# Changing a minibinder against DNA polymerase III PolC

The target was the PolC-type DNA polymerase III from Bacillota, or possibly one domain of it.

Target sequence: MDYVIFDLEWNQCPYGKEKENPKLPFEIIEIGAVKMDGERNVVGTFHRIVKPVVYQHLHHRTREVVGLTEEDLQNGIPFAQAVQEFFAFSGGACMFGTWGPGDLTELQRNMKFYNLLSLIRGPIHFYDVQKLFAIQYETMKSRRALEYAADFLHLPKDEHFHQALSDAKYTADIFARIDMDVVLAYDSIDVYQNPKSKKEEIHAVYNGYTKFISREFDTKEEAMHDREVCSTHCCICGKTARKRLRWFSAGGKNYYCVAWCPEHGYLKGKARMKHSDEGKLFVVKTIRISSEQEAGEIRQKKENLRKKRNQKRKEM

Starting binder: MARMSMREKLMLLITKDFFGAESIEEYAEQMRAKYREEFGPEADMLTIGEILDDEWEILRDYLYER

Predicted structure:
Amino acid sequence: MDYVIFDLEWNQCPYGKEKENPKLPFEIIEIGAVKMDGERNVVGTFHRIVKPVVYQHLHHRTREVVGLTEEDLQNGIPFAQAVQEFFAFSGGACMFGTWGPGDLTELQRNMKFYNLLSLIRGPIHFYDVQKLFAIQYETMKSRRALEYAADFLHLPKDEHFHQALSDAKYTADIFARIDMDVVLAYDSIDVYQNPKSKKEEIHAVYNGYTKFISREFDTKEEAMHDREVCSTHCCICGKTARKRLRWFSAGGKNYYCVAWCPEHGYLKGKARMKHSDEGKLFVVKTIRISSEQEAGEIRQKKENLRKKRNQKRKEM
Amino acid sequence: MARMSMREKLMLLITKDFFGAESIEEYAEQMRAKYREEFGPEADMLTIGEILDDEWEILRDYLYER
């Protein structure tokens, strides 16, 4: 299994919000990548500057954060050529890696805009190296900047003029330091191309949690009445786990539950509502091993929300 | 600018200029406090990443503000 660790820079509409094309909020201007073999040895690098077509001048905020000039952009190549060369460089069977979510989504959005989305099928399994760094060295709840992680690992400073390639190289160096047990246990799934039917729904199993990605729904109510969305199966043995706290809303987009597996203890369920590119709703659900302490905290939080809602009704 | 993703670079500029945060993590904690006030202590169950994902759609519009 080869790995392709990449980084993108992108531009936005320099002429104000009303001139933004809503199908392309960001236009890619630079691609940097490092290809690694199955032993995570670097076997190639890739760098392209993309000549913008939609947003031909740098937005002032983009200018503050990218290392590219207008002259660099004018000497760039068309997006269609750059992305086809990127996939040729990547090869047939690889896993992508990035520092954080977002770049795979924007790559696909740009590809859709240029009628090239058929070059890659989603949902896309990939490695969020930022998440892997957090899991290995801190906690799943943390998110560090690339520079912090590079400094933490004492990586040699490499001040390149090609920012996307330099960041891809740092990300690859960090990726090579992540234990393969962690890598194999914790992939990520990009859902820009989300499941459209029951057959396409995703059931993924990780070490200590499972993930379900649903088909589309018209409303939150429909989604939270779907049998698969609401089900709680033990993430260890797969058997149905009995709910101890039924699904409740904890912030608009997020729902939580607690379930009990006789063999493996408490489970925390989390269901997050997401919008497809076409504006429909779908659900990303995780079920993970929890503790009796965490289950009690969730129960108390649910009861506090109920009391707050009842108090607001009385005050009306 | 510290090395970070393009999304995070843009978020950092916005959070410094419009929200007085020195990092996107600090901004996320500011938002957790507001979420806690609006929705209750359930906001403490959100990760920093989850908060930033929710906030991104709002924050990107600030790229068009002065």

All structures and effects described here are computational predictions, and none has been checked by experiment.

## T47W + E65Y

The first variant, T47W + E65Y, was expected to be a much weaker binder than the starting design. In the binder's loops, Thr47 had rested against target Lys141, while Glu65 had only grazed target Arg61. The variant could not be placed reliably on the target, leaving it unclear whether either bulky ring was hard to accommodate.

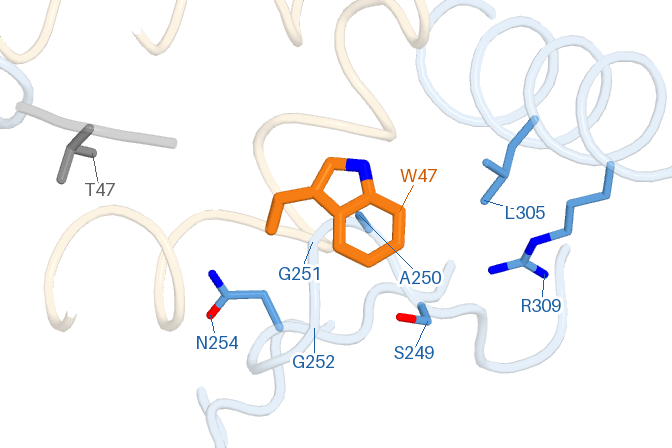
T47W overlaid on the earlier pose near target Ala250, Asn254 and Leu305, with the old side chain gray, the new one orange and target residues blue. Throughout, dashed lines are the polar contacts of just the one model drawn; the discussion ignores those that don't recur across predictions.

## E8D + E42R + T47D + E65P

Combining E8D + E42R + T47D + E65P gave a large predicted loss. Binder Glu8, in helix 1, had hydrogen-bonded to target Gln130, and loop residue Glu42 had leaned on target Ala250, Lys301 and Leu305. Aspartate has less reach, and arginine could repel a lysine, but no dependable structure emerged to separate these possibilities from the changes at 47 and 65.

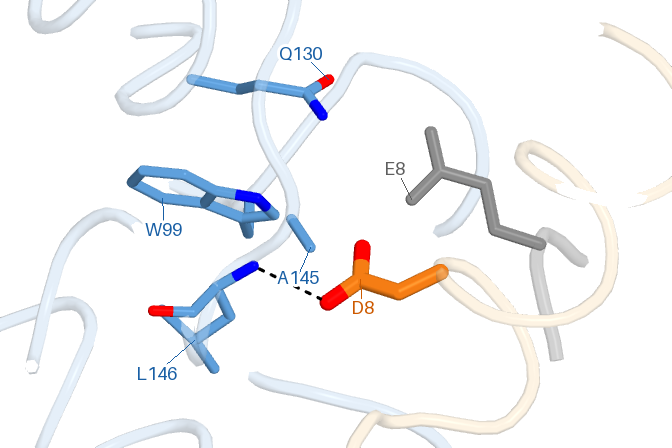
E8D with target Trp99, Gln130, Ala145 and Leu146.

## M6W + E37Q

M6W + E37Q was computed to be strongly unfavorable. Binder Met6, in helix 1, had nestled among target Glu9, Trp10, Val65 and Val66, while Glu37, in helix 2, had a backbone hydrogen bond with target Lys308. A rigid tryptophan may not fit where a flexible methionine did, although the new binding mode was too uncertain to tell.

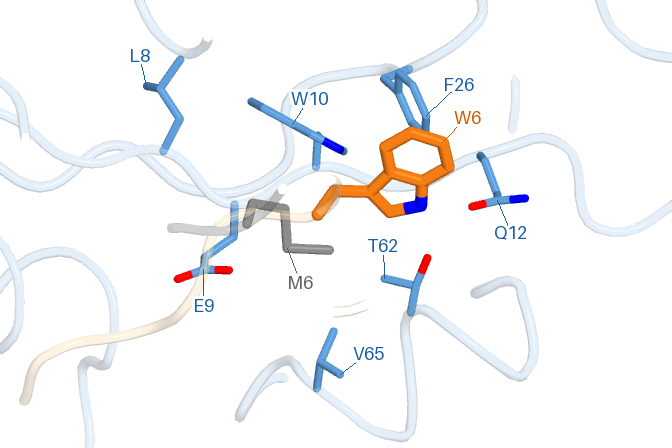
M6W overlaid on the earlier pose among target Glu9, Trp10, Phe26 and Val65.

## K9R + E42D

With K9R + E42D, the design was expected to be a weaker binder. In helix 1, Arg9 preserved the lysine's salt bridges to target Glu9 and Asp167 and added a hydrogen bond to the backbone of target Val65. The shorter Asp42, however, kept target Lys301 but lost Ala250 and Leu305. Binder Met1, Leu10 and Tyr64 also lost some packing, so conserving charge did not conserve the fit.

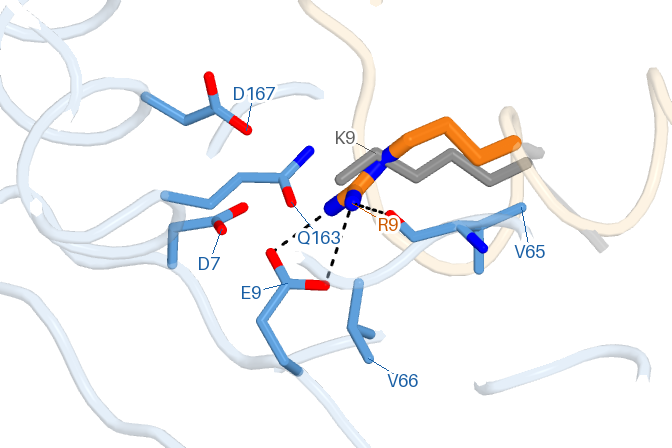
K9R with target Glu9, Val65, Gln163 and Asp167.

## K9M + L10T

The neighboring changes K9M + L10T brought a large predicted loss. Methionine removed the charge that had paired binder Lys9 with target Glu9 and Asp167. Threonine offered less hydrophobic surface than Leu10, which had lain against target Trp10, Phe26 and Arg61. Either could have mattered, and the modelled complex was unreliable.

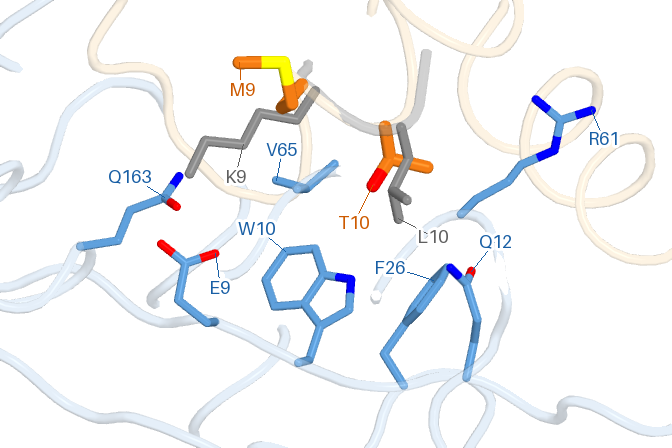
K9M + L10T with target Glu9, Trp10, Phe26 and Arg61.

## K9H + L10F + D54E + R60Y

K9H + L10F + D54E + R60Y was computed to be highly unfavorable. Besides altering positions 9 and 10, it changed helix 3, where binder Asp54 had formed salt bridges with target Lys253 and Arg272, and Arg60 had covered target Pro25 and Phe26. Mostly neutral histidine probably replaces lysine poorly, but without a trustworthy structure no single change could be blamed.

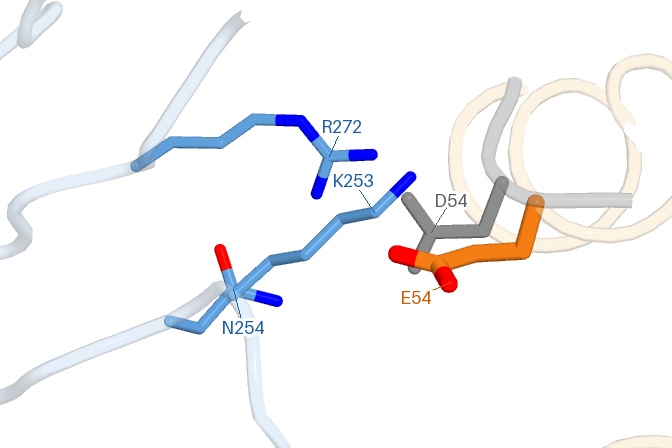
D54E overlaid on the earlier pose beside target Lys253, Asn254 and Arg272.

## R3H + L13H

R3H + L13H produced a predicted loss. In the binder's opening loop, His3 still touched target Leu146, Glu147 and Tyr170, but it lost arginine's hydrogen bonds to Ser166 and the Leu146 backbone, and the Asp167 salt bridge became a hydrogen bond. In helix 1, His13 gained a hydrogen bond to target Glu64 while giving up contact with Arg61. New hydrogen bonds elsewhere apparently did not compensate.

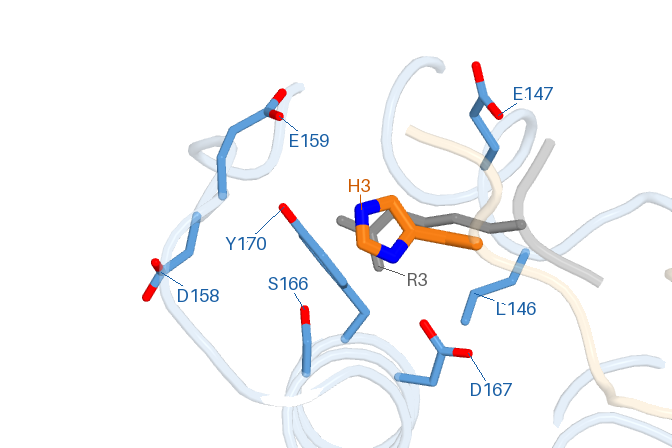
R3H with target Leu146, Glu147, Ser166, Asp167 and Tyr170.

## L46A + L63F

The L46A + L63F variant was expected to be a far weaker binder. Loop residue Leu46 had only brushed target Asn254 and Tyr256, whereas Leu63, in helix 3, had fitted against target Gln12, Phe26 and Arg61. Phenylalanine might crowd that site, or alanine might loosen the binder's loop; no clear binding mode was found to settle the question.

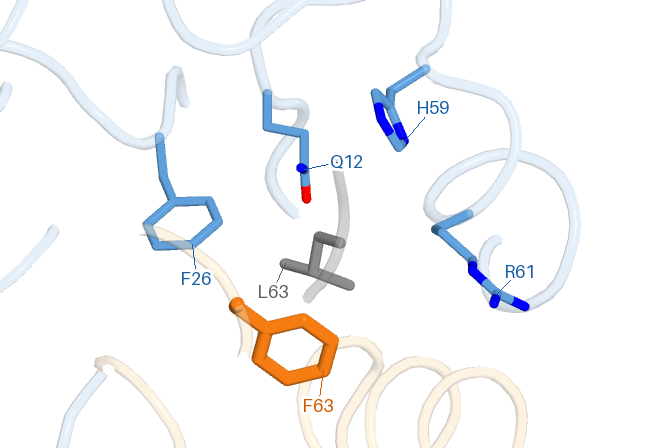
L63F overlaid on the earlier pose near target Gln12, Phe26, His59 and Arg61.

## E42Q + D44P

The loop changes E42Q + D44P were computed to be unfavorable. Binder Gln42 left the glutamate's site by target Ala250, Lys301 and Leu305 for Glu297 and Gln300. Position 44 made no lasting target contact before or after, though proline may have reshaped the loop. Binder Glu25 picked up contacts, but Leu10, Phe39 and Tyr64 lost some. The starting design remained the best design so far.

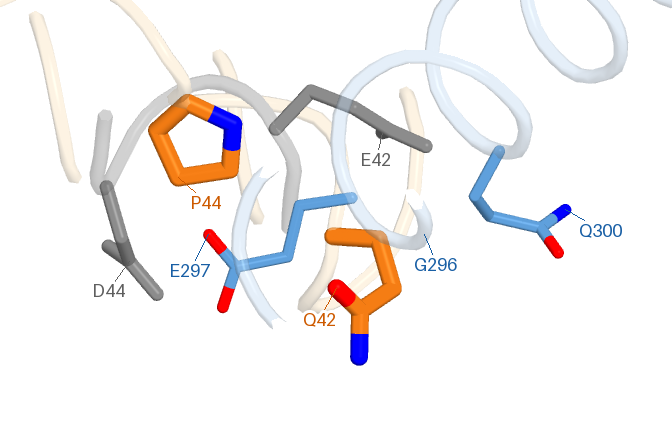
E42Q + D44P near target Gly296, Glu297 and Gln300, with the old binder overlaid on the new pose.

## E25K + M45E

E25K + M45E produced a predicted gain. Loop residue Met45 had touched target Tyr256 and Lys301. Glu45 stayed against Tyr256 and added salt bridges to target Lys268 and Arg288, plus a backbone hydrogen bond with Lys270. Elsewhere, binder Glu8 paired with target Arg143, and binder Glu50 with target Arg272.

In helix 2, Lys25 put a positive charge near target Arg144, which the glutamate had only skimmed. That looked unhelpful, making an acid among the target's basic residues the likelier explanation, though neither change was tried alone. Both were carried forward in the best design so far.

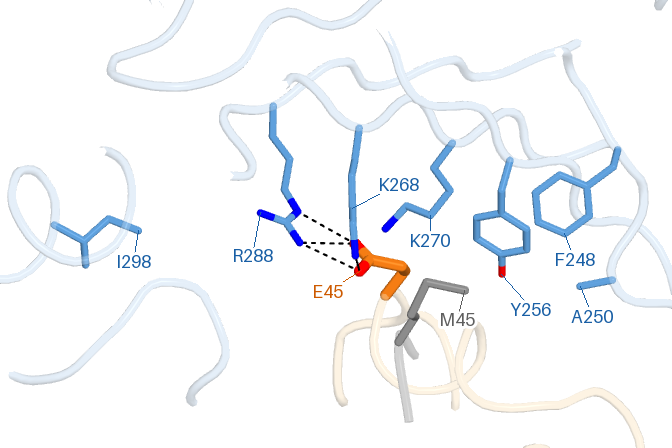
M45E with target Tyr256, Lys268, Lys270 and Arg288.

## M6E + L13N + I14T + Y64R

On this new background, M6E + L13N + I14T + Y64R gave a large predicted loss. Binder Met6 and Leu13 had both contacted target Val65, while Ile14 had no consistent target partner. Tyr64, in helix 3, had lain along target Cys13, Gly16 and Lys17 and hydrogen-bonded to Glu20. No reliable complex resulted, but stripping away so much hydrophobic surface was a plausible cause.

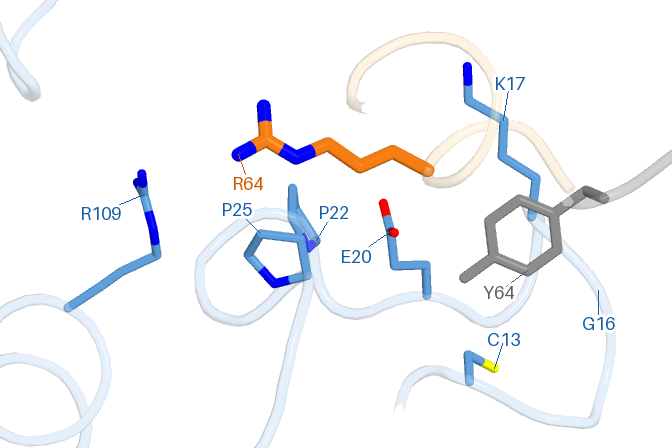
Y64R overlaid on the earlier pose by target Cys13, Gly16, Lys17 and Glu20.

## R3Q + L10Y

R3Q + L10Y was computed to be strongly unfavorable. Binder Gln3 retained the packing against target Leu146, Glu147 and Tyr170, but lost the Asp167 salt bridge and hydrogen bonds to Ser166 and Leu146. Tyr10 kept leucine's contacts with target Trp10 and Phe26, adding hydrogen bonds to Thr62 and the Trp10 backbone. Binder Ala2, Met4 and Glu8 also lost contacts. Together with the His3 variant, this suggested that position 3 benefits from arginine's charge and reach.

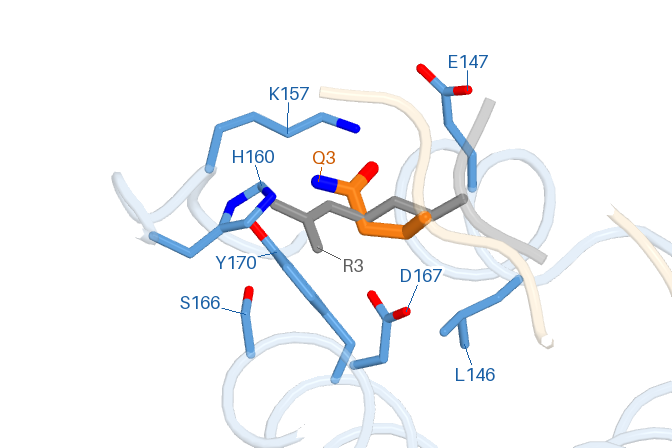
R3Q with target Leu146, Glu147, Ser166, Asp167 and Tyr170.

## R3F + M6K

The design carrying R3F + M6K was expected to be a much weaker binder. Phenylalanine could not reproduce binder Arg3's salt bridge to target Asp167, and lysine introduced a charge where Met6 had met target Trp10, Val65 and Val66. These remain chemical inferences, since the variant had no convincing placement.

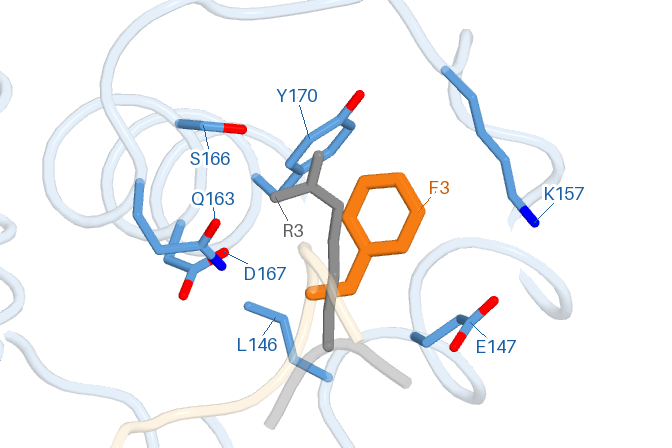
R3F with target Leu146, Glu147, Asp167 and Tyr170.

## K25E + R36E + P41G + I48D

K25E + R36E + P41G + I48D was computed to be favorable. Restoring binder Glu25 turned the like-charge encounter with target Arg144 into a salt bridge. At the start of helix 3, Asp48 exchanged isoleucine's packing against target Arg143 for a hydrogen bond between its backbone and that of target Lys141. Position 36 still had no regular target contact, and loop residue Gly41 just reached target Lys301.

Nearby, binder Glu42 gained hydrogen bonds to target Asn254 and Tyr256, and Glu45 swapped its salt bridge with target Arg288 for one with Lys301. A more negative binder plausibly suited this basic surface, although individual contributions were not isolated. All four changes entered the best design so far.

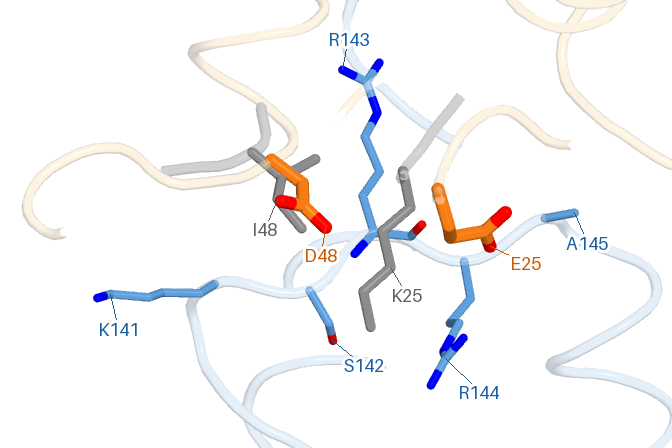
I48D and K25E with target Lys141, Arg143 and Arg144.

## F39Q + G49Y + D53F + D54A

F39Q + G49Y + D53F + D54A led to a large predicted loss. Binder Phe39, in helix 2, had rested on the target's Ala250–Gly252 loop. In helix 3, Gly49 had a backbone hydrogen bond and Asp53 a salt bridge with target Arg143, while Asp54 paired with target Lys253 and Arg272. The new arrangement was uncertain, but removing the acids probably weakened the charge match.

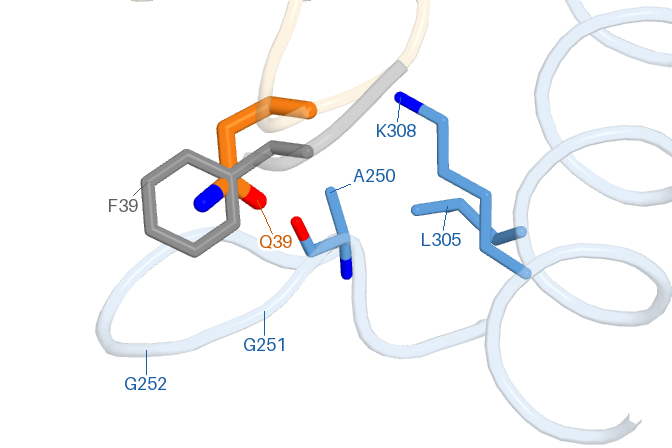
F39Q with target Ala250, Gly251 and Gly252.

## L10D + E42N

L10D + E42N was expected to yield a far weaker binder. Binder Asp10 lost leucine's contacts with target Trp10 and Phe26, consistent with a small charged group being ill suited to aromatic neighbors. Asn42 touched target Ala250 and Lys301 but lacked the hydrogen bonds to Asn254 and Tyr256. The binder also shifted position, and its Arg3 lost packing and backbone pairing with target Glu147.

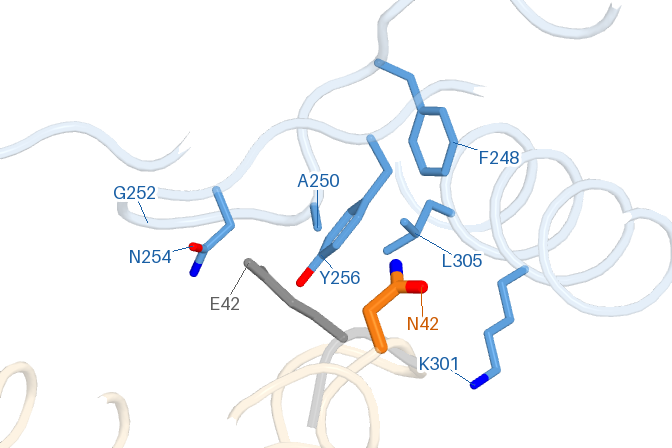
E42N with target Ala250, Asn254, Tyr256 and Lys301.

## The resulting design and the target's preferences

The best design overall came from K25E + R36E + P41G + I48D and was expected to be a much stronger binder than the start. With position 25 back to glutamate, its net changes were R36E + P41G + M45E + I48D, and its interface was modelled with confidence.

Final binder: MARMSMREKLMLLITKDFFGAESIEEYAEQMRAKYEEEFGGEADELTDGEILDDEWEILRDYLYER

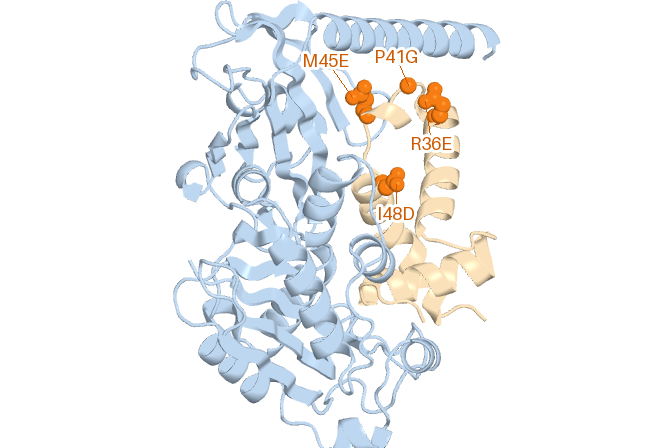
The final complex, with the target pale blue, the binder pale orange and side chains that differ from the start as orange spheres.

The predictions favored hydrophobic side chains of the original size at binder Met6, Leu10, Leu13 and Leu63, facing the patch around target Trp10, Phe26 and Val65, with binder Trp56 and Tyr64 extending the contact. They also favored keeping long, positive side chains at binder Arg3 and Lys9, near target Asp167 and Glu9.

Across the target's basic surfaces, the preference was for acids: binder Glu25 against target Arg144, Glu8 and Asp53 against Arg143, Glu45 against Lys268 and Lys301, and Glu50 and Asp54 against Arg272. Binder Glu42 also appeared worth keeping, as every variant replacing it gave a predicted loss.

Because changes always came in groups, these position-level lessons are inferences. Overall, the predictions argued against putting charge or extra bulk into the hydrophobic patch, replacing binder Arg3, or removing acids that face the target's lysines and arginines.